The target was a nucleotidyltransferase from Verrucomicrobiota.

Target sequence: MKNKHTILQIIRGIEPEIRDFGVANLWMFGSAARDETIIHDVDFLVEFVDRPSFMAFMNLKFFLEEKIGMPVDLFTKQSCPDRFMRRIKSDLLHVA

Starting binder sequence: MSEQERRYQRIAEVHIEELRREVSDPEALERGEEIARAIAKMLDRRRLRAARRVLESRKRFMRAQGLLTPSMRAVFRILLDLIEAL

Co-folded model of the target and the binder:
Amino acid sequence: MKNKHTILQIIRGIEPEIRDFGVANLWMFGSAARDETIIHDVDFLVEFVDRPSFMAFMNLKFFLEEKIGMPVDLFTKQSCPDRFMRRIKSDLLHVA
Amino acid sequence: MSEQERRYQRIAEVHIEELRREVSDPEALERGEEIARAIAKMLDRRRLRAARRVLESRKRFMRAQGLLTPSMRAVFRILLDLIEAL
């Protein structure tokens, strides 16, 4: 299990690879972004440059899980309704 | 092409034909076909299990948000059936 600081360092080190998946922006939210004492999953909001293929989406999820060593929940910004976005807005931390 | 690859492709084509029959929204149909073809290329159980979990989670999310249209419900059903058949 890792904390917020360690997760952010990992992301910084893999930013070029993240861009290679066609990612325009990546935000962390939820317990990891709030730096809670116990973090089981890492929640990301992703904005792709163009709508990704399902394979591209799955490959990004697998890549992040491999590098972070923790389960990752990945949400595309394009598929999130306004009320969900409002709910997570205070948690959003731009990480790439 | 391996026997497994040919089998996966045949099964995926059956489900793509079902998508074409059942899904009226053109954008949902296009997306469903693309996902079906991606699933057919996942030639290991770990990736197929993860894809099932992602699709189930996305369906639940769309339902909770009031976004689960009849077309999207059919897409999820047929794609989950495809994973089960592999």

The structures and binding effects described here, however plausible, were all computed rather than measured.

## Mutant 1: E34A

Once E34A was made, the binder was predicted to grip the target more loosely than the starting design did. Glu34, in the binder's second helix, had rested against target Ser53 and hydrogen-bonded to the backbone of target Phe54. Alanine could do neither, and a new contact between binder Arg58 and that phenylalanine apparently did not compensate.

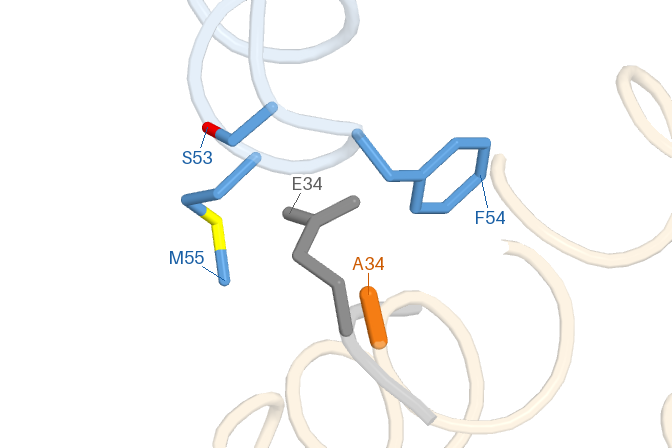
E34A beside target Ser53, Phe54 and Met55, with the old side chain gray, the new one orange and target residues blue. Dashes in these pictures mark polar contacts in a single prediction; the text counts only contacts that most of the models share.

## Mutant 2: R47K

The R47K mutant's modelled interaction gained strength over the starting design. Lysine, like arginine, lay against target Phe62 from the binder's third helix, while binder Val54 lost touch with target Phe54. These contacts did not explain the gain. This mutant became the working design.

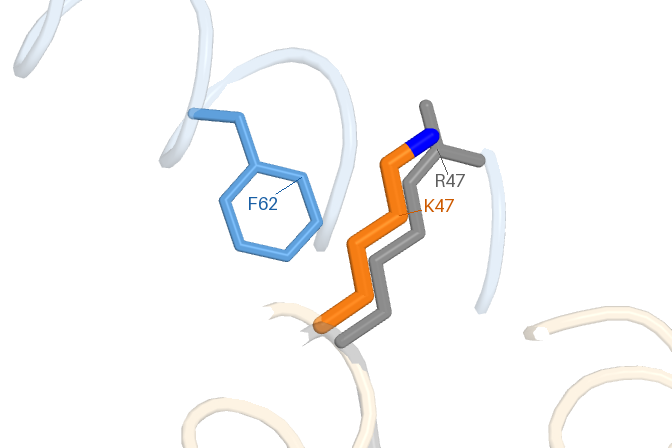
R47K beside target Phe62.

## Mutant 3: E34D

Under E34D, predicted binding improved. Aspartate kept the contact with target Ser53 and the hydrogen bond to the target's Phe54 backbone, and binder Val54 regained its contact with Phe54. Keeping a carboxylate probably preserved what alanine had lost, though the advantage over glutamate was unclear. The mutation was carried forward.

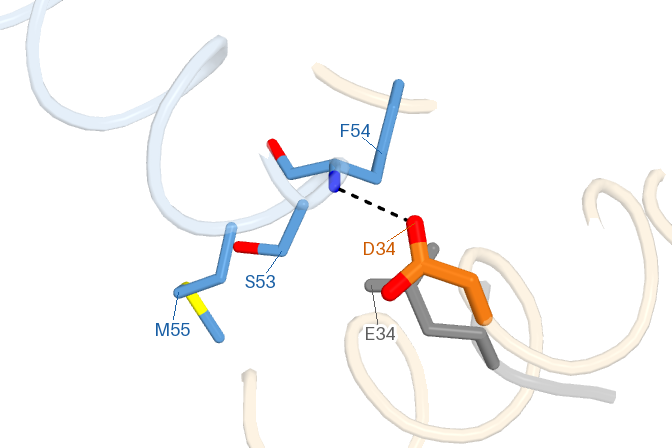
E34D beside target Ser53, Phe54 and Met55.

## Mutant 4: Q65R

Q65R was a large loss for computed binding. Gln65, late in the third helix, had leaned on target Pro81 and made both side-chain and backbone hydrogen bonds to target Arg83. Arginine kept only the backbone bond and brought its charge near target Arg87, so repulsion probably compounded the loss. Binder Phe61 also left target Phe75.

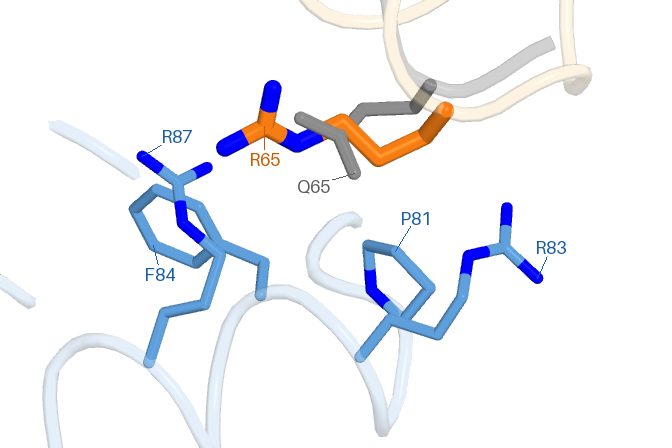
Q65R beside target Pro81, Arg83, Phe84 and Arg87.

## Mutant 5: R31I

The binder bearing R31I was expected to stick about as well as the working design. Isoleucine removed a positive charge on the second helix that sat near target Arg51, but made no lasting contact itself. That pairing of like charges seemed to cost little, and Arg31 stayed.

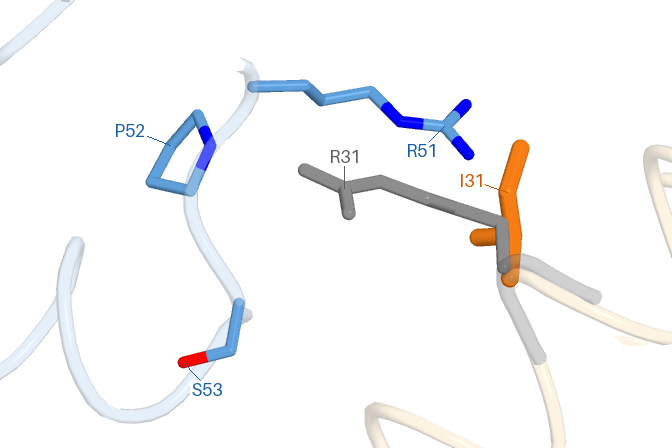
R31I beside target Arg51, Pro52 and Ser53.

## Mutant 6: L55F

With L55F, predicted binding weakened sharply. Leu55 in the third helix had only grazed target Phe54. The new ring pressed against it, but binder Val54 lost that same partner and binder Phe61 lost target Phe75. The extra bulk probably pushed the neighbouring side chains out of place.

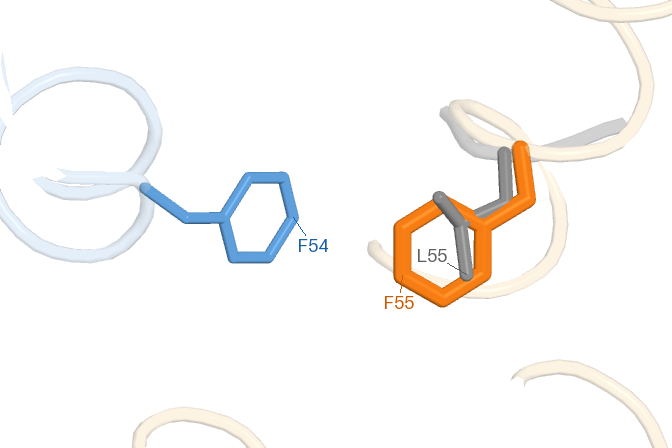
L55F beside target Phe54.

## Mutant 7: A64E

Once A64E was made, the modelled grip was about as tight as the working design's. Ala64 in the third helix had just brushed target Arg83, and glutamate found no steady partner despite its complementary charge. The alanine was retained.

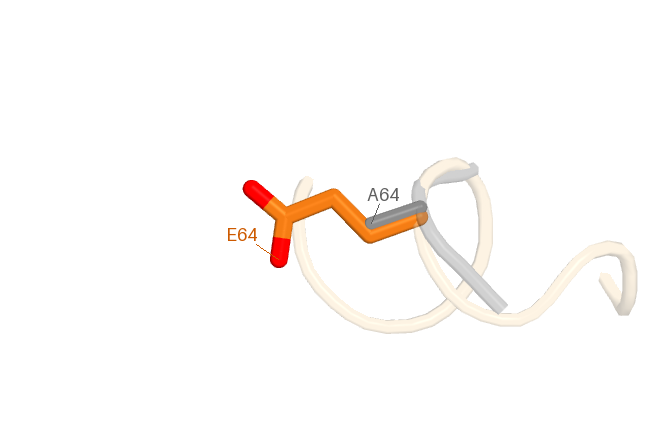
A64E, with no target residue close enough to be drawn.

## Mutant 8: M42F/F61D

The M42F/F61D mutant lost predicted strength against the working design. Met42, in the loop between the second and third helices, had covered target Phe54, Met55 and Met58; phenylalanine exchanged Phe54 for Phe62. Aspartate at binder position 61 abandoned target Phe75, Pro81 and Phe84, and binder Leu67 also left Pro81. New contacts, binder Lys41 with target Met55 and binder Val54 with target Phe57, were apparently not enough. A charge facing a hydrophobic patch was a likely problem, but the two mutations could not be separated.

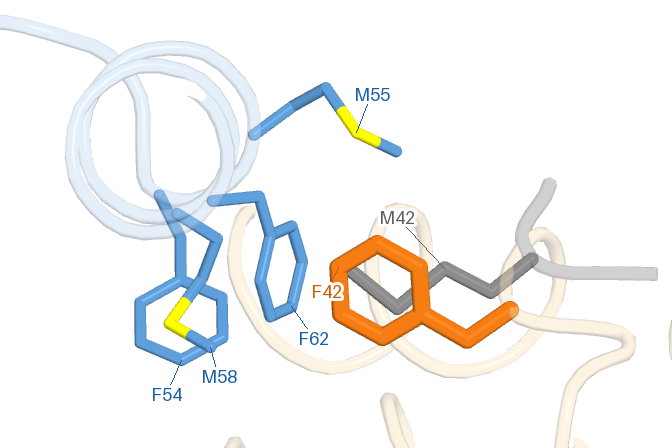
M42F beside target Phe54, Met55, Met58 and Phe62.

## Mutant 9: L43G

Under L43G, computed binding was preserved. Neither leucine nor glycine at this loop position made a steady contact with the target, which probably explained the indifference. The working design kept its leucine.

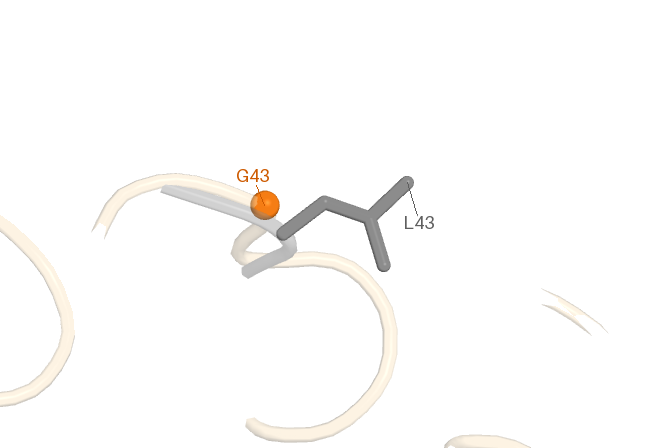
L43G, with no target residue close enough to be drawn.

## Mutant 10: F61Q

F61Q was a heavy loss for predicted binding. The binder's Phe61 ring had reached from the third helix to target Phe75, Pro81 and Phe84, whereas glutamine only skimmed Phe75. Even an uncharged polar residue thus failed here, suggesting that this patch needed a broad nonpolar face.

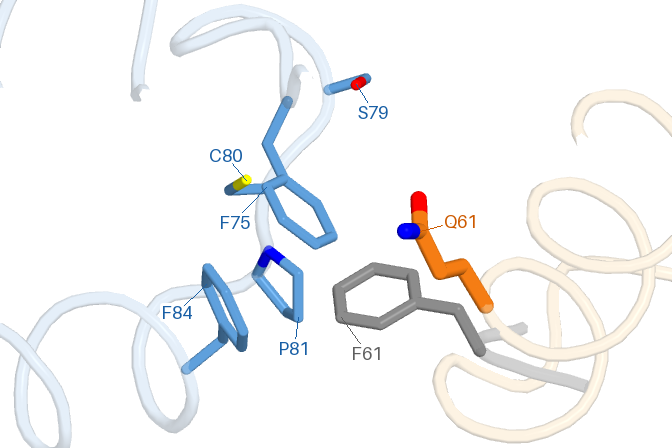
F61Q beside target Phe75, Ser79, Cys80, Pro81 and Phe84.

## Mutant 11: A38V/R58Y

The binder bearing A38V/R58Y was predicted to stick far worse than the working design. Ala38 in the second helix had fitted against target Phe54 and Met55; valine reached only Met55. Tyrosine traded binder Arg58's contact with Phe54 for target Phe57 and a hydrogen bond to target Ser79. Binder Asp34 lost both its interactions, and binder Lys47 left target Phe62. Either mutation might have disturbed the fit around Phe54.

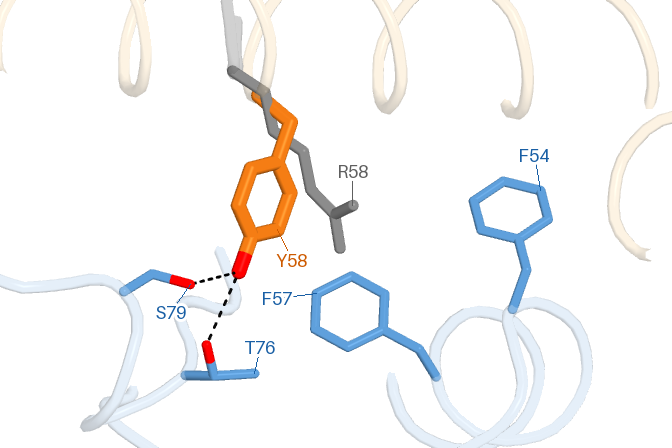
R58Y beside target Phe54, Phe57, Thr76 and Ser79.

## Mutant 12: D34Q/A38F

With D34Q/A38F, modelled binding fell steeply. Glutamine gave up the target Ser53 contact and the backbone hydrogen bond, only glancing off target Met55. The binder's new Phe38 reached target Met58 and Asn59 as well as Phe54 and Met55, but the whole binder shifted, and its Met42 left its three partners for target Phe62. The ring may have wedged the surfaces apart, although the lost hydrogen bond could equally have mattered.

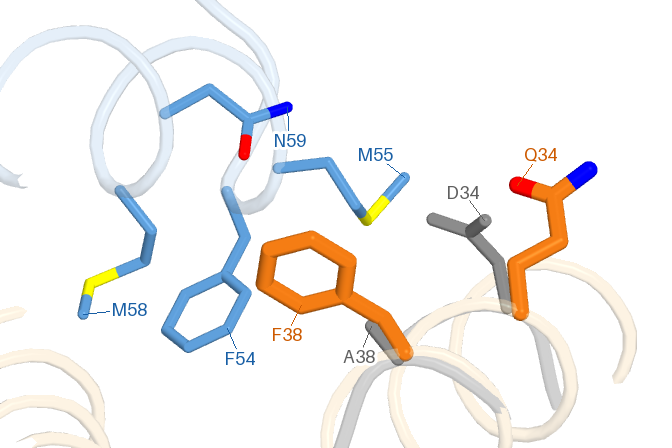
D34Q/A38F beside target Phe54, Met55, Met58 and Asn59, with the old binder laid onto the new pose.

## Mutant 13: E27D

Once E27D was made, the binder was expected to hold on about as tightly as the working design. Aspartate on the second helix formed a salt bridge with target Arg51, which Glu27 had scarcely reached. Such a pair at the interface edge may gain little over contact with water. The mutation was not kept.

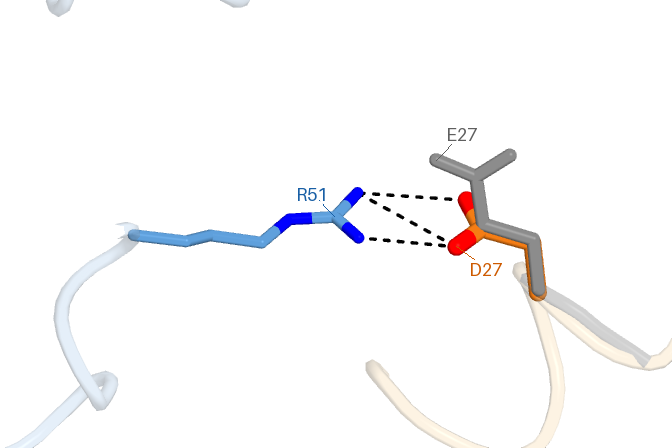
E27D beside target Arg51.

## Mutant 14: S57I/A64E

The S57I/A64E mutant gained predicted strength over the working design and replaced it. Ser57 in the third helix had made no steady contact, whereas isoleucine lay against target Phe75, and binder Glu64 now rested on target Pro81. Binder Arg46 and Arg53 formed salt bridges with target Glu65 and Asp73, respectively, and binder Lys41 met target Met55. Binder Val54 left target Lys61, and binder Leu67 left Pro81. Since A64E alone had been neutral, the gain probably came from the hydrophobic isoleucine, by itself or together with Glu64.

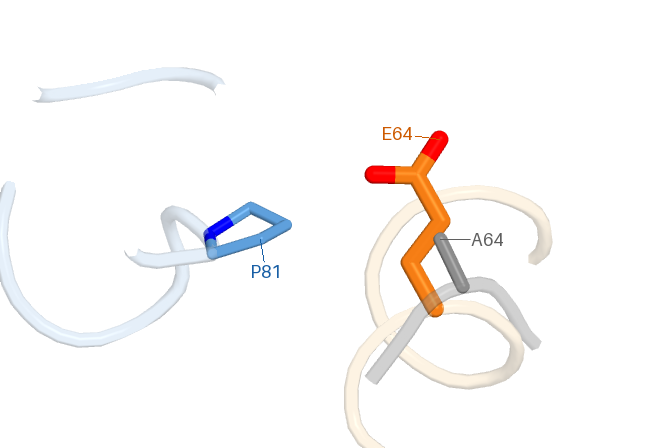
A64E beside target Pro81, with the old binder laid onto the new pose.

## Mutant 15: D34E

Under D34E, predicted binding was essentially unchanged. Glutamate made the same contacts with target Ser53 and the Phe54 backbone, although binder Glu27 lost a salt bridge to target Arg51 and binder Lys41 left target Met55. Aspartate's earlier advantage therefore seemed to depend on its surroundings. Asp34 stayed.

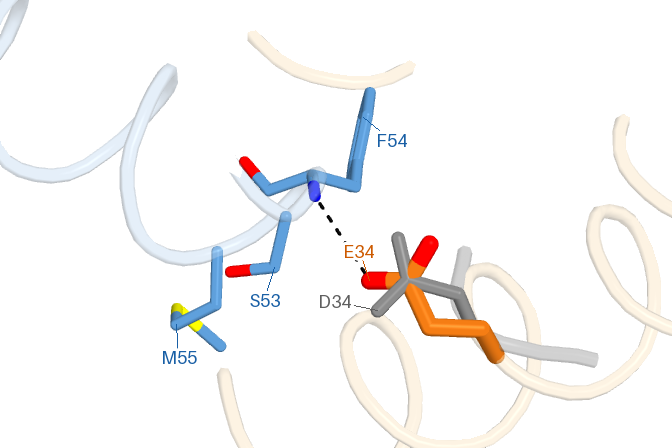
D34E beside target Ser53, Phe54 and Met55.

## Mutant 16: A51V/R58L

A51V/R58L was a large loss for modelled binding. Valine at binder position 51, in the third helix, kept alanine's contact with target Phe54 and added target Met58, while leucine lost the hold of binder Arg58 on Phe54. Binder Met42 also left Phe54, binder Val54 traded target Phe57 for Lys61, and the Arg46 salt bridge to target Glu65 broke. Crowding at 51 or the missing arginine could each have been responsible.

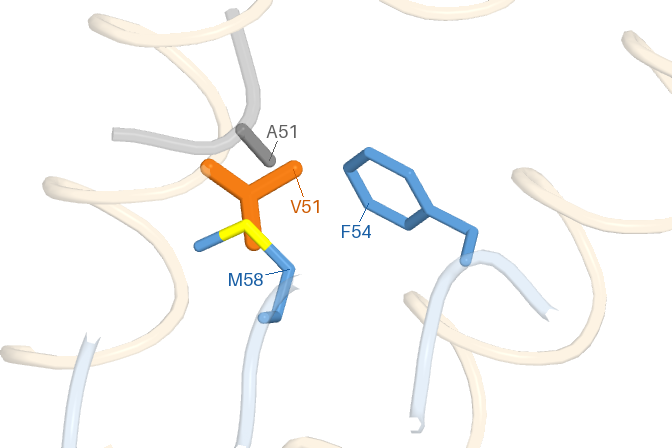
A51V beside target Phe54 and Met58.

## Mutant 17: A51R

The binder bearing A51R was predicted to stick far worse than the working design. Binder Ala51 had sat directly against target Phe54, and with arginine there the complex could not be placed reliably. No new contacts could be read, but a long, charged side chain probably had no room in that nonpolar spot.

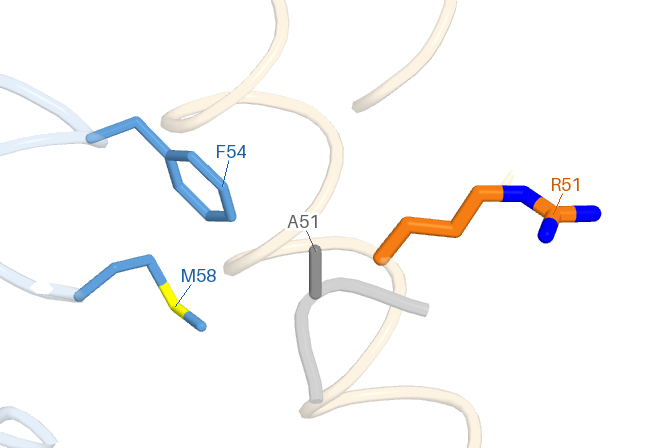
A51R beside target Phe54 and Met58, with the mutant laid onto the earlier design's pose.

## Mutant 18: D34Y/R58S

With D34Y/R58S, computed binding weakened severely, and no trustworthy docking arrangement emerged. The mutations removed two binder side chains that had engaged target Phe54, Asp34 through a backbone hydrogen bond and Arg58 through packing. Losing both plausibly unseated the binder, though their shares remained unknown.

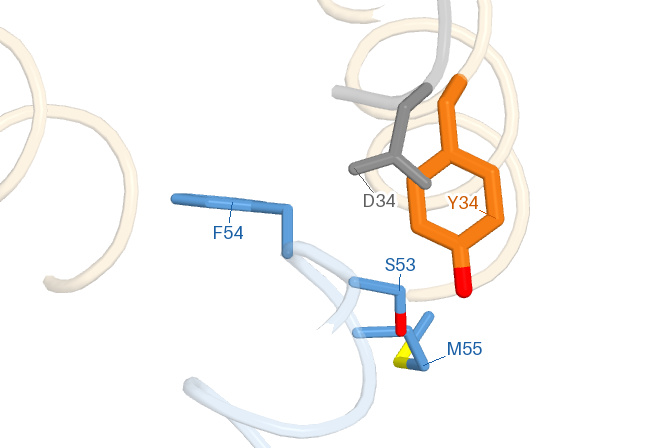
D34Y beside target Ser53, Phe54 and Met55, with the mutant laid onto the earlier design's pose.

## Mutant 19: M42K

Once M42K was made, the predicted grip was looser than the working design's. The binder's Met42 had reached from its loop onto target Phe54, Met55 and Met58, and lysine held none of them. The two side chains are similar in length, so the charged tip was the likely mismatch.

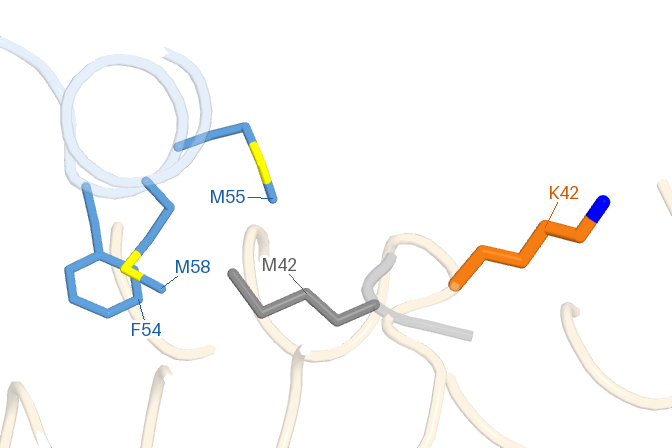
M42K beside target Phe54, Met55 and Met58.

## What the target wanted

The best design was mutant 14, carrying E34D/R47K/S57I/A64E. It was predicted to bind far better than the start, with a confidently modelled interface.

Final sequence: MSEQERRYQRIAEVHIEELRREVSDPEALERGEDIARAIAKMLDRRKLRAARRVLEIRKRFMREQGLLTPSMRAVFRILLDLIEAL

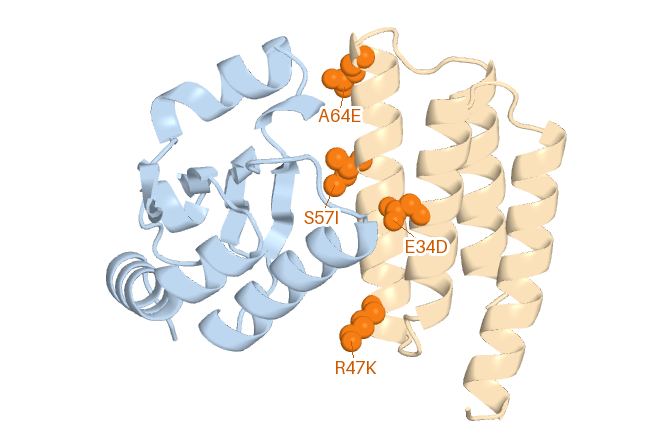
The final complex, with the target pale blue, the binder pale orange and side chains that differ from the start as orange spheres.

The predictions favored a close fit over two hydrophobic patches. Target Phe54, with Met55 and Met58 beside it, was enclosed by binder Ile35, Ala38, Met42, Ala51, Val54, Leu55 and Arg58. Here they favored an uncharged methionine at binder position 42 and aspartate or glutamate at 34 to bond to the target backbone. Small residues at 38 and 51 and arginine at 58 looked worth keeping, although 38 and 58 were only changed in double mutants.

The second patch, target Phe75, Cys80, Pro81 and Phe84, favored an aromatic ring at binder position 61, probably helped by isoleucine at 57, and glutamine over arginine at 65. Between the patches' flanking contacts, lysine was preferred to arginine at binder position 47, against target Phe62, while the changes tried at 27, 31 and 43 mattered little.

The predictions argued against added bulk around target Phe54, polar or charged replacements facing either patch, and positive charge near target Arg87.